# Shaping a minibinder for a Leptospira carrier domain-containing protein

Target, a carrier domain-containing protein from Leptospira: MEDKVKQIMAKVFAVDISQITEAIAPGKLKAWDSIRHMKMILALEEEFGIEFEPEEIGQMLNLKLVLNILSEKV

Starting binder, 90 residues: MSPEEIERALEVLLAKATALKEGARELVERGAGGSEEAREAMRRLKVQADNFHHLVSEVLRQDDPDKEAHVKKAERLEPKIAALLKRLSQ

Computed backbone of the complex, before any changes:
């Protein structure tokens, strides 16, 4: 799961997968803006066959939170 | 969706997002005196409403090939936030 999530995030943010670390966040990785945040959400929904709730979307603000929220839904 | 349908959908969504943002703000202000659990739920709703308004505003400002997909996702999010506002307002 984690490797696929990192691949998706790297593709959406147009960065090398090595940059997808526990340290990235909106405001720390410049590519992580509001539009790419939503692109990430849609890509994850498609990959894992799920639908994120409004509160979850707002909480997916680093790699750990993305993984934790996703693991609760799959 | 045609470009005209996308534009109309965004206008509707912005009006709804603005109403949700204002309704959530008023709910948080009026919620003083309720239980701490209720007030926390109202604050979480306010975060959702603020984020939704920001999303719609950003989609409206962008000329992005995925605009239709973002509009459709926003249309699915809006009624969930509205239902929560209605529930917490009772």
């Amino acid at each position: 799961m984690e490797d696929k999530v990192k691949q998706i995030m790297a593709k959406v943010f147009a960065v090398d997968i090595s940059q997808i670390t526990e340290a990235i966040a909106p405001g720390k990785l410049k590519a992580w803006d509001s539009i790419r945040h939503m692109k990430m959400i849609l890509a994850l929904e498609e990959e894992f066959g799920i639908e994120f709730e409004p509160e979850e979307i707002g909480q997916m603000l680093n790699l750990k939170l993305v993984l934790n929220i996703l693991s609760e839904k799959v | 969706m045609s470009p005209e349908e996308i534009e109309r959908a965004l206008e509707v969504l912005l009006a709804k997002a603005t109403a949700l943002k204002e309704g959530a703000r008023e709910l948080v202000e009026r919620g003083a005196g309720g239980s701490e659990e209720a007030r926390e739920a109202m604050r979480r709703l306010k975060v959702q409403a603020d984020n939704f308004h920001h999303l719609v505003s950003e989609v409206l400002r962008q000329d992005d090939p995925d605009k239709e997909a973002h509009v459709k996702k926003a249309e699915r999010l809006e009624p969930k936030i509205a239902a929560l506002l209605k529930r917490l307002s009772q």

The target site combines a helical stretch (S34, I35, H37, M38, K39, L42, E45), a loop (E51, F52, E53) and another helical segment (P54, E55, I57, G58). The binder faces it with helix 2, helix 3 and their connecting loop. All structures and outcomes here are computed, not measured.

Each mutant is compared with the parent, the best design so far. Residues belong to the binder unless marked as the target's.

## The charged rim

Do Q62->R and K80->Y improve predicted binding, or are they a liability?

Result: A large liability. In the loop, Q62 rests against target I35, whereas arginine brings positive charge near target R36. On helix 3, tyrosine lies against target P54 and E55 but loses lysine's salt bridges to target E51 and E53. R44 and Q48 also lose their contacts. Either edit could be responsible.

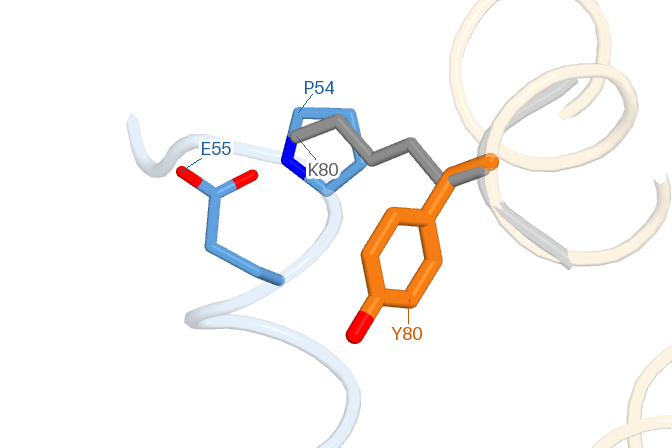
K80->Y near target P54 and E55, with the old binder laid onto the new pose; close-ups show old side chains gray, new ones orange and target residues blue. Throughout, dashed lines are the polar contacts of just the one model drawn; the text follows the consensus of the predictions, so the two can differ.

Imagine the parent with only R44->A. How would its predicted affinity compare?

Result: Much lower. Alanine cannot replace the salt bridge from this helix 2 arginine to target E55, and H70 loses touch with target I35. The charge pair probably helps seat the binder.

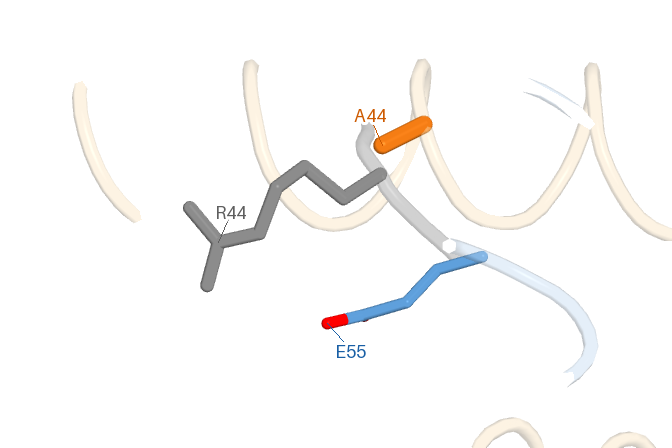
R44->A beside target E55.

Is D66->G a predicted improvement?

Result: No, a step backward. The loop loses a salt bridge to target K39, and glycine may also make it floppier.

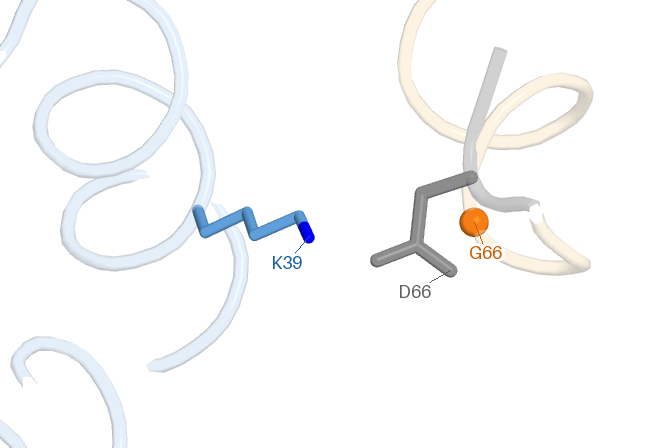
D66->G beside target K39.

Do R44->F, V59->I and L77->I push predicted affinity up or down?

Result: Far down, with no reliable placement of the binder. In the parent, R44 pairs with target E55, V59 grazes target I35, and L77 covers target P54 and I57. Losing arginine's charge is a plausible cause, given R44->A, but the other edits may contribute.

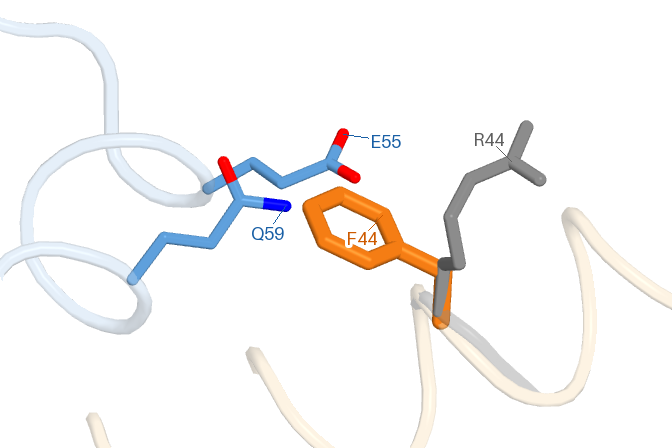
R44->F near target E55 and Q59, with the mutant laid onto the parent's pose.

## The central patch and its flanks

Does H70->F help or hinder predicted binding?

Result: It helps, and this mutant becomes the parent. Both helix 3 rings lie against target I35, M38 and K39. With the same partners, the gain probably comes from a less polar ring suiting these greasy side chains, including lysine's hydrocarbon stem.

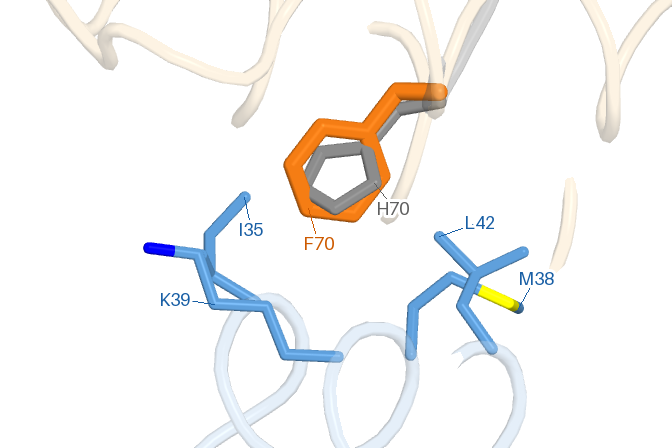
H70->F among target I35, M38, K39 and L42.

Suppose the parent carries Q48->F and R76->L. How would its predicted affinity compare?

Result: Much lower, and the docking becomes uncertain. Q48 on helix 2 normally meets target P54 and E55, while R76 on helix 3 pairs with target E51. Hydrophobic replacements may suit this acidic edge poorly, though neither is tested alone.

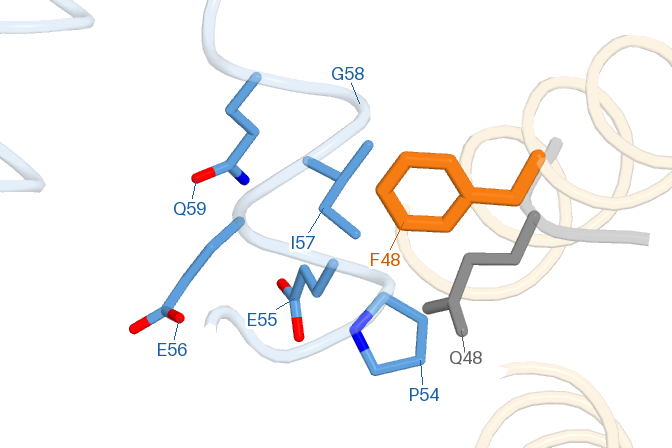
Q48->F beside target P54 through Q59.

Is the mutant with L55->F, F70->W and K80->A predicted to beat the parent?

Result: No, it falls far behind, without a dependable bound arrangement. Larger rings replace the residues over target M38, while alanine removes the charge that pairs with target E51 and E53. Crowding and lost attraction are both possible explanations.

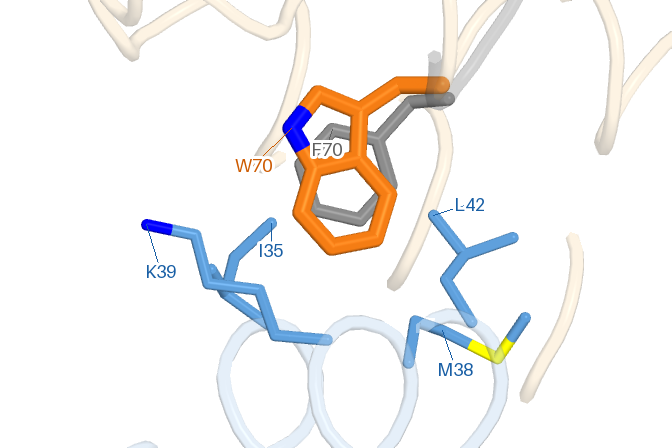
F70->W among target I35, M38, K39 and L42.

Which way does A69->R move predicted affinity?

Result: Neither way, it seems, so the parent stays. Alanine on helix 3 only skims target L42. Arginine lies against it and forms a salt bridge with target E46, and F70 also reaches target L42. These added contacts do not explain the unchanged outcome.

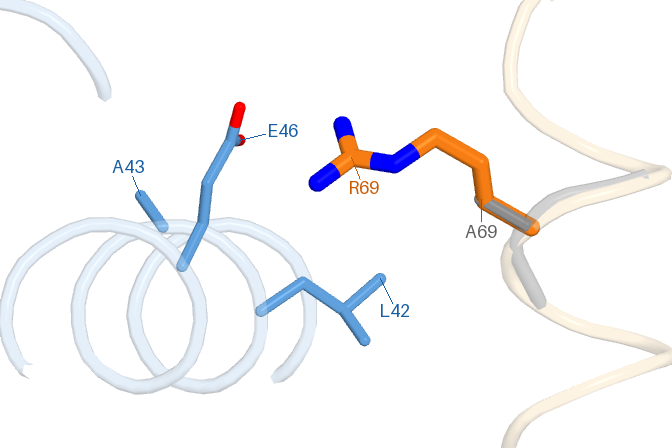
A69->R near target L42, A43 and E46.

Are L55->V and R76->H an asset or a liability for predicted binding?

Result: A large liability, although H54 gains a hydrogen bond to target S34. Valine on helix 2 still meets target M38, but is shorter and less suited to a helix. Histidine merely brushes target E51, arginine's salt-bridge partner. The two effects cannot be separated.

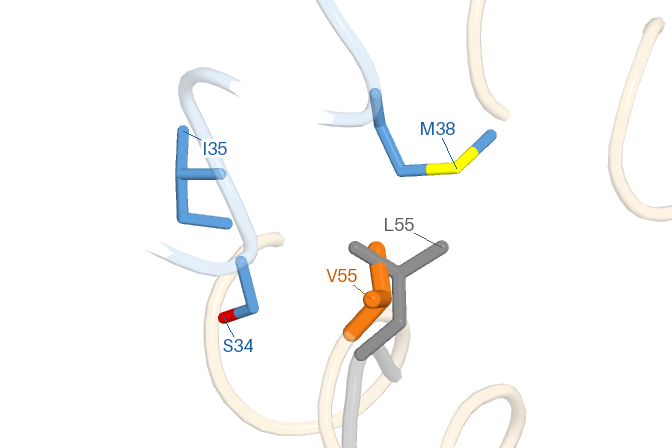
L55->V near target S34, I35 and M38.

Picture the parent with D64->S and R76->E. How would its predicted affinity compare?

Result: Much lower. Serine gives up a loop salt bridge to target K39. Glutamate puts negative charge beside target E51, which also loses its bridge to K80. Poorer charge matching on both flanks probably outweighs a new contact between F70 and target L42.

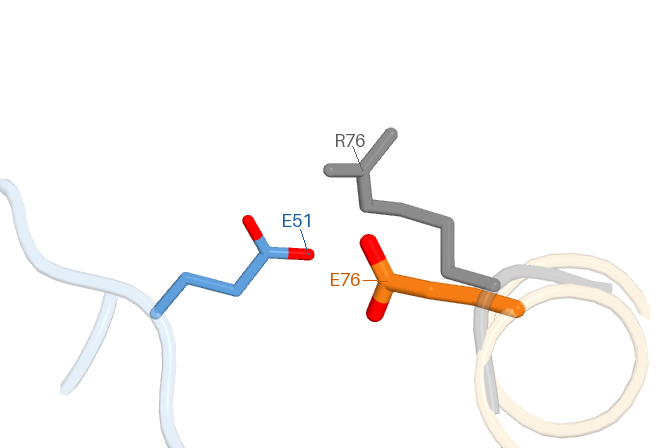
R76->E beside target E51.

## Helix 2 and its neighbors across the site

Do V59->W and Q62->H make a predicted improvement?

Result: Yes, and both carry forward. Valine at the end of helix 2 reaches only target I35; tryptophan spreads across target I35, M38 and K39. Histidine firms up glutamine's now glancing contact with target I35. E58 leaves that residue, while K73 settles against target M38 and E45. Broader hydrophobic coverage is a likely reason, though the credit cannot be divided.

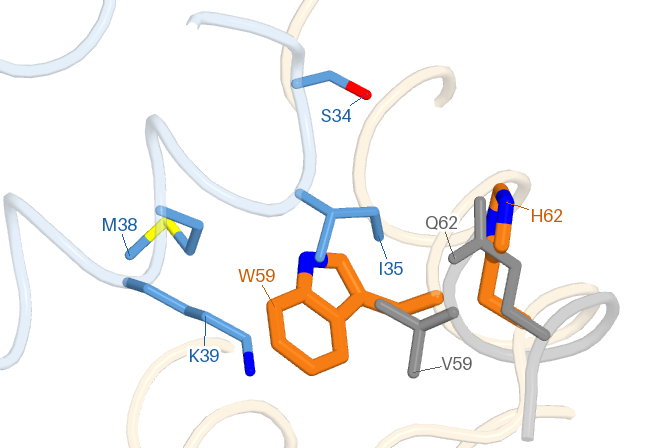
V59->W and Q62->H near target S34, I35, M38 and K39.

Do F70->E, K73->Q and I81->L raise or lower predicted affinity?

Result: They lower it sharply, leaving the binder's position unresolved. Glutamate replaces the ring against target M38 with a charge. Glutamine cannot reproduce K73's salt bridge to target E45, and leucine reshapes the side chain over target P54. Any of these helix 3 edits could contribute.

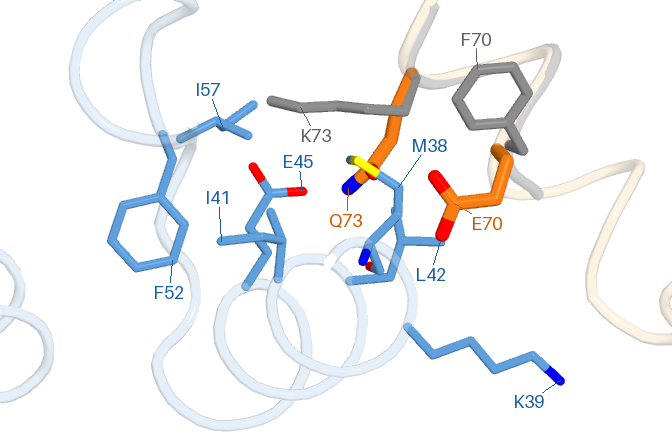
K73->Q and F70->E near target M38, L42, E45 and F52, with the mutant laid onto the parent's pose.

Do K46->R, L55->Y and K72->L benefit predicted binding, or cost it?

Result: They benefit it, and all enter the parent. Leucine here only grazes target S34 and M38. Tyrosine lies against both and extends to target H37 and I57, although K73 leaves target M38. A ring with a polar tip plausibly suits this mixed surface. Positions 46 and 72 make no lasting target contact before or after, so tyrosine is the likeliest contributor, but it is not isolated.

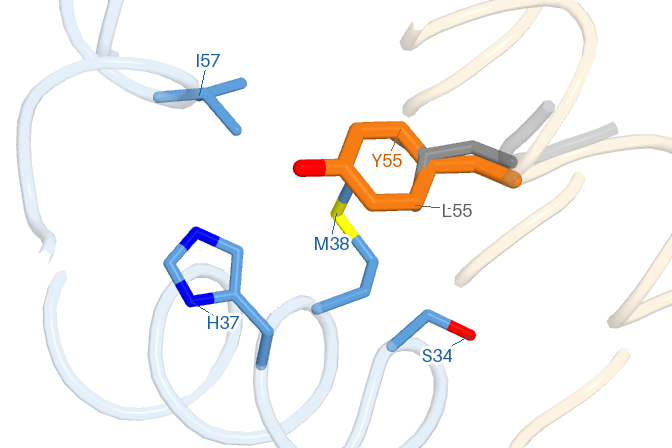
L55->Y among target S34, H37, M38 and I57.

Imagine adding R44->K and W59->A. How would predicted affinity compare?

Result: Much lower. Lysine preserves the bridge to target E55, but alanine retains only a faint touch on target I35. E58 regains contact there, while D66 loses its bridge to target K39. Uncovering the hydrophobic patch is the likelier cause, though lysine is not cleared.

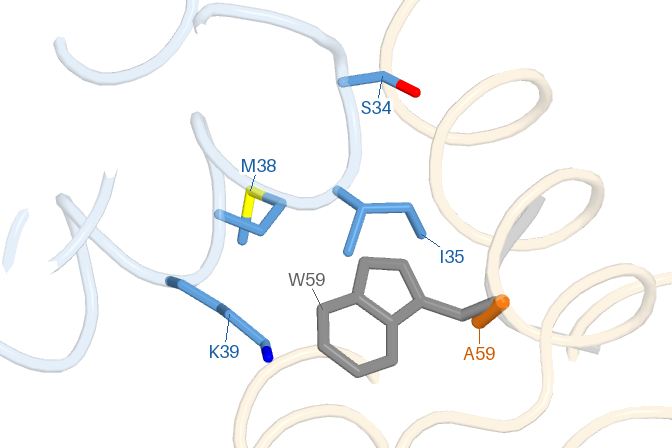
W59->A near target S34, I35, M38 and K39.

Is the mutant with Q48->T, K73->R and R76->S a predicted improvement?

Result: No, it is on par and is not kept. Threonine still meets target P54 and E55. Arginine preserves lysine's contact with target L42, bridge to target E45 and hydrogen bond to the target F52 backbone. Serine abandons target E51, and K80 lies less closely against target E53. R76's salt bridge therefore seems dispensable, at least in this combination.

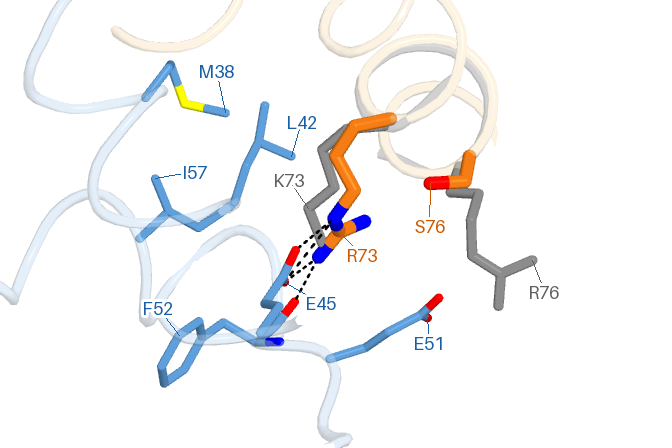
K73->R and R76->S near target L42, E45, E51 and F52.

Does H54->F send predicted affinity up or down?

Result: Neither, so histidine stays. Phenylalanine on helix 2 turns a marginal contact with target S34 into a closer one, but a small polar serine probably offers little hydrophobic reward.

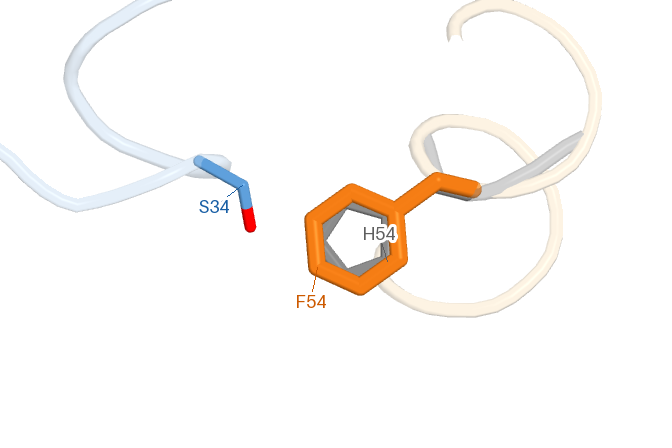
H54->F beside target S34.

Do E58->S, D64->N and K73->R strengthen or weaken predicted binding?

Result: They weaken it. Serine on helix 2 replaces glancing contacts with a hydrogen bond to target S34 and a closer fit against target I35. Arginine keeps lysine's partners and also reaches target E51. However, neutral asparagine loses the bridge to target K39, and K80 loses its bridge to target E51. Those lost pairs may outweigh the gains.

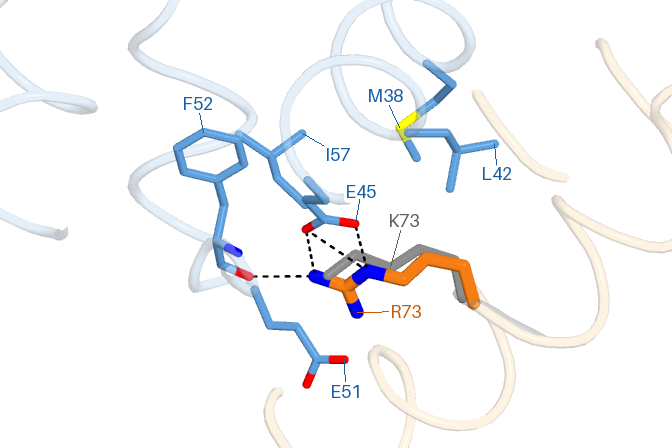
K73->R near target L42, E45, E51 and F52.

Consider the parent with Q48->R, Y55->I and R76->Y. How would its predicted affinity compare?

Result: Much lower, so the parent stands. Arginine keeps glutamine's partners. Isoleucine picks up target I35 but lets go of target H37 and I57. Tyrosine at 76 trades a salt bridge for contact with target E51 and a hydrogen bond to target E53. The bridges from R44 to target E55 and K80 to target E51 also vanish, so the loss may have several sources.

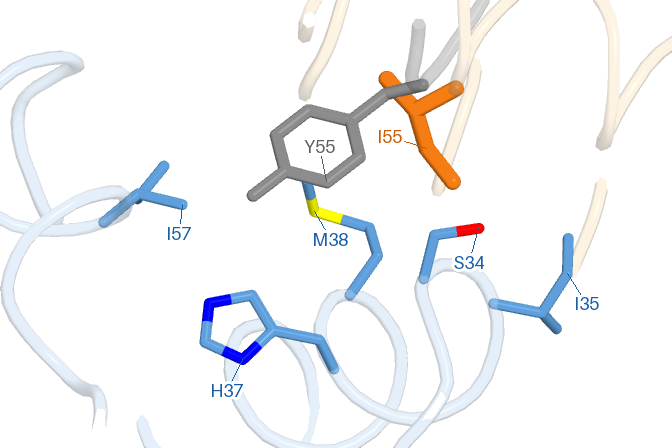
Y55->I among target S34, I35, H37, M38 and I57.

## The interface as a whole

The best design carries K46->R, L55->Y, V59->W, Q62->H, H70->F and K72->L. It is predicted to bind far better than the start, with a confidently modelled interface.

Its sequence: MSPEEIERALEVLLAKATALKEGARELVERGAGGSEEAREAMRRLRVQADNFHHYVSEWLRHDDPDKEAFVLKAERLEPKIAALLKRLSQ

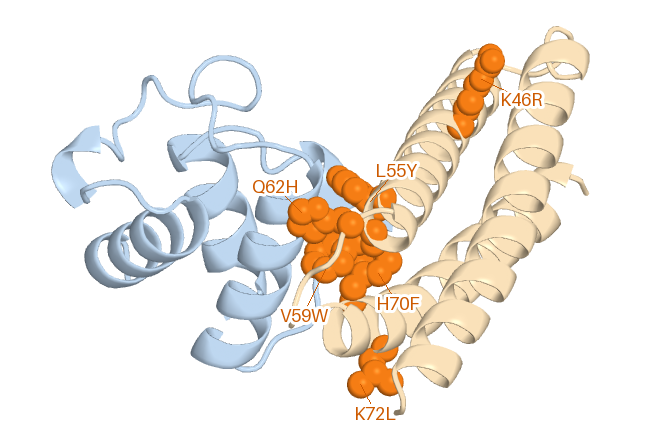
The final complex, with the target pale blue, the binder pale orange and side chains that differ from the start as orange spheres.

The predictions favor aromatic cover around target I35 and M38, supplied by Y55, W59 and F70, with H62 alongside. Only F70's benefit is isolated, and bulk alone is no guarantee: the mutant containing F55 and W70 fares badly. L77 and I81 provide aliphatic cover at target P54, with polar Q48 nearby.

Around this center, the predictions favor complementary charges: R44 for target E55, acidic D64 and D66 for target K39, a long basic side chain at 73 for target E45, and K80 for target E51 and E53. Single edits support R44 and D66 most directly, while R76 appears more negotiable. Extra contacts from positions 54 and 69 bring no predicted gain.

The predictions argue against shrinking the central rings, stripping charge from 44 or the loop, and placing like charges beside target R36 or E51, although much of that evidence comes from combined edits.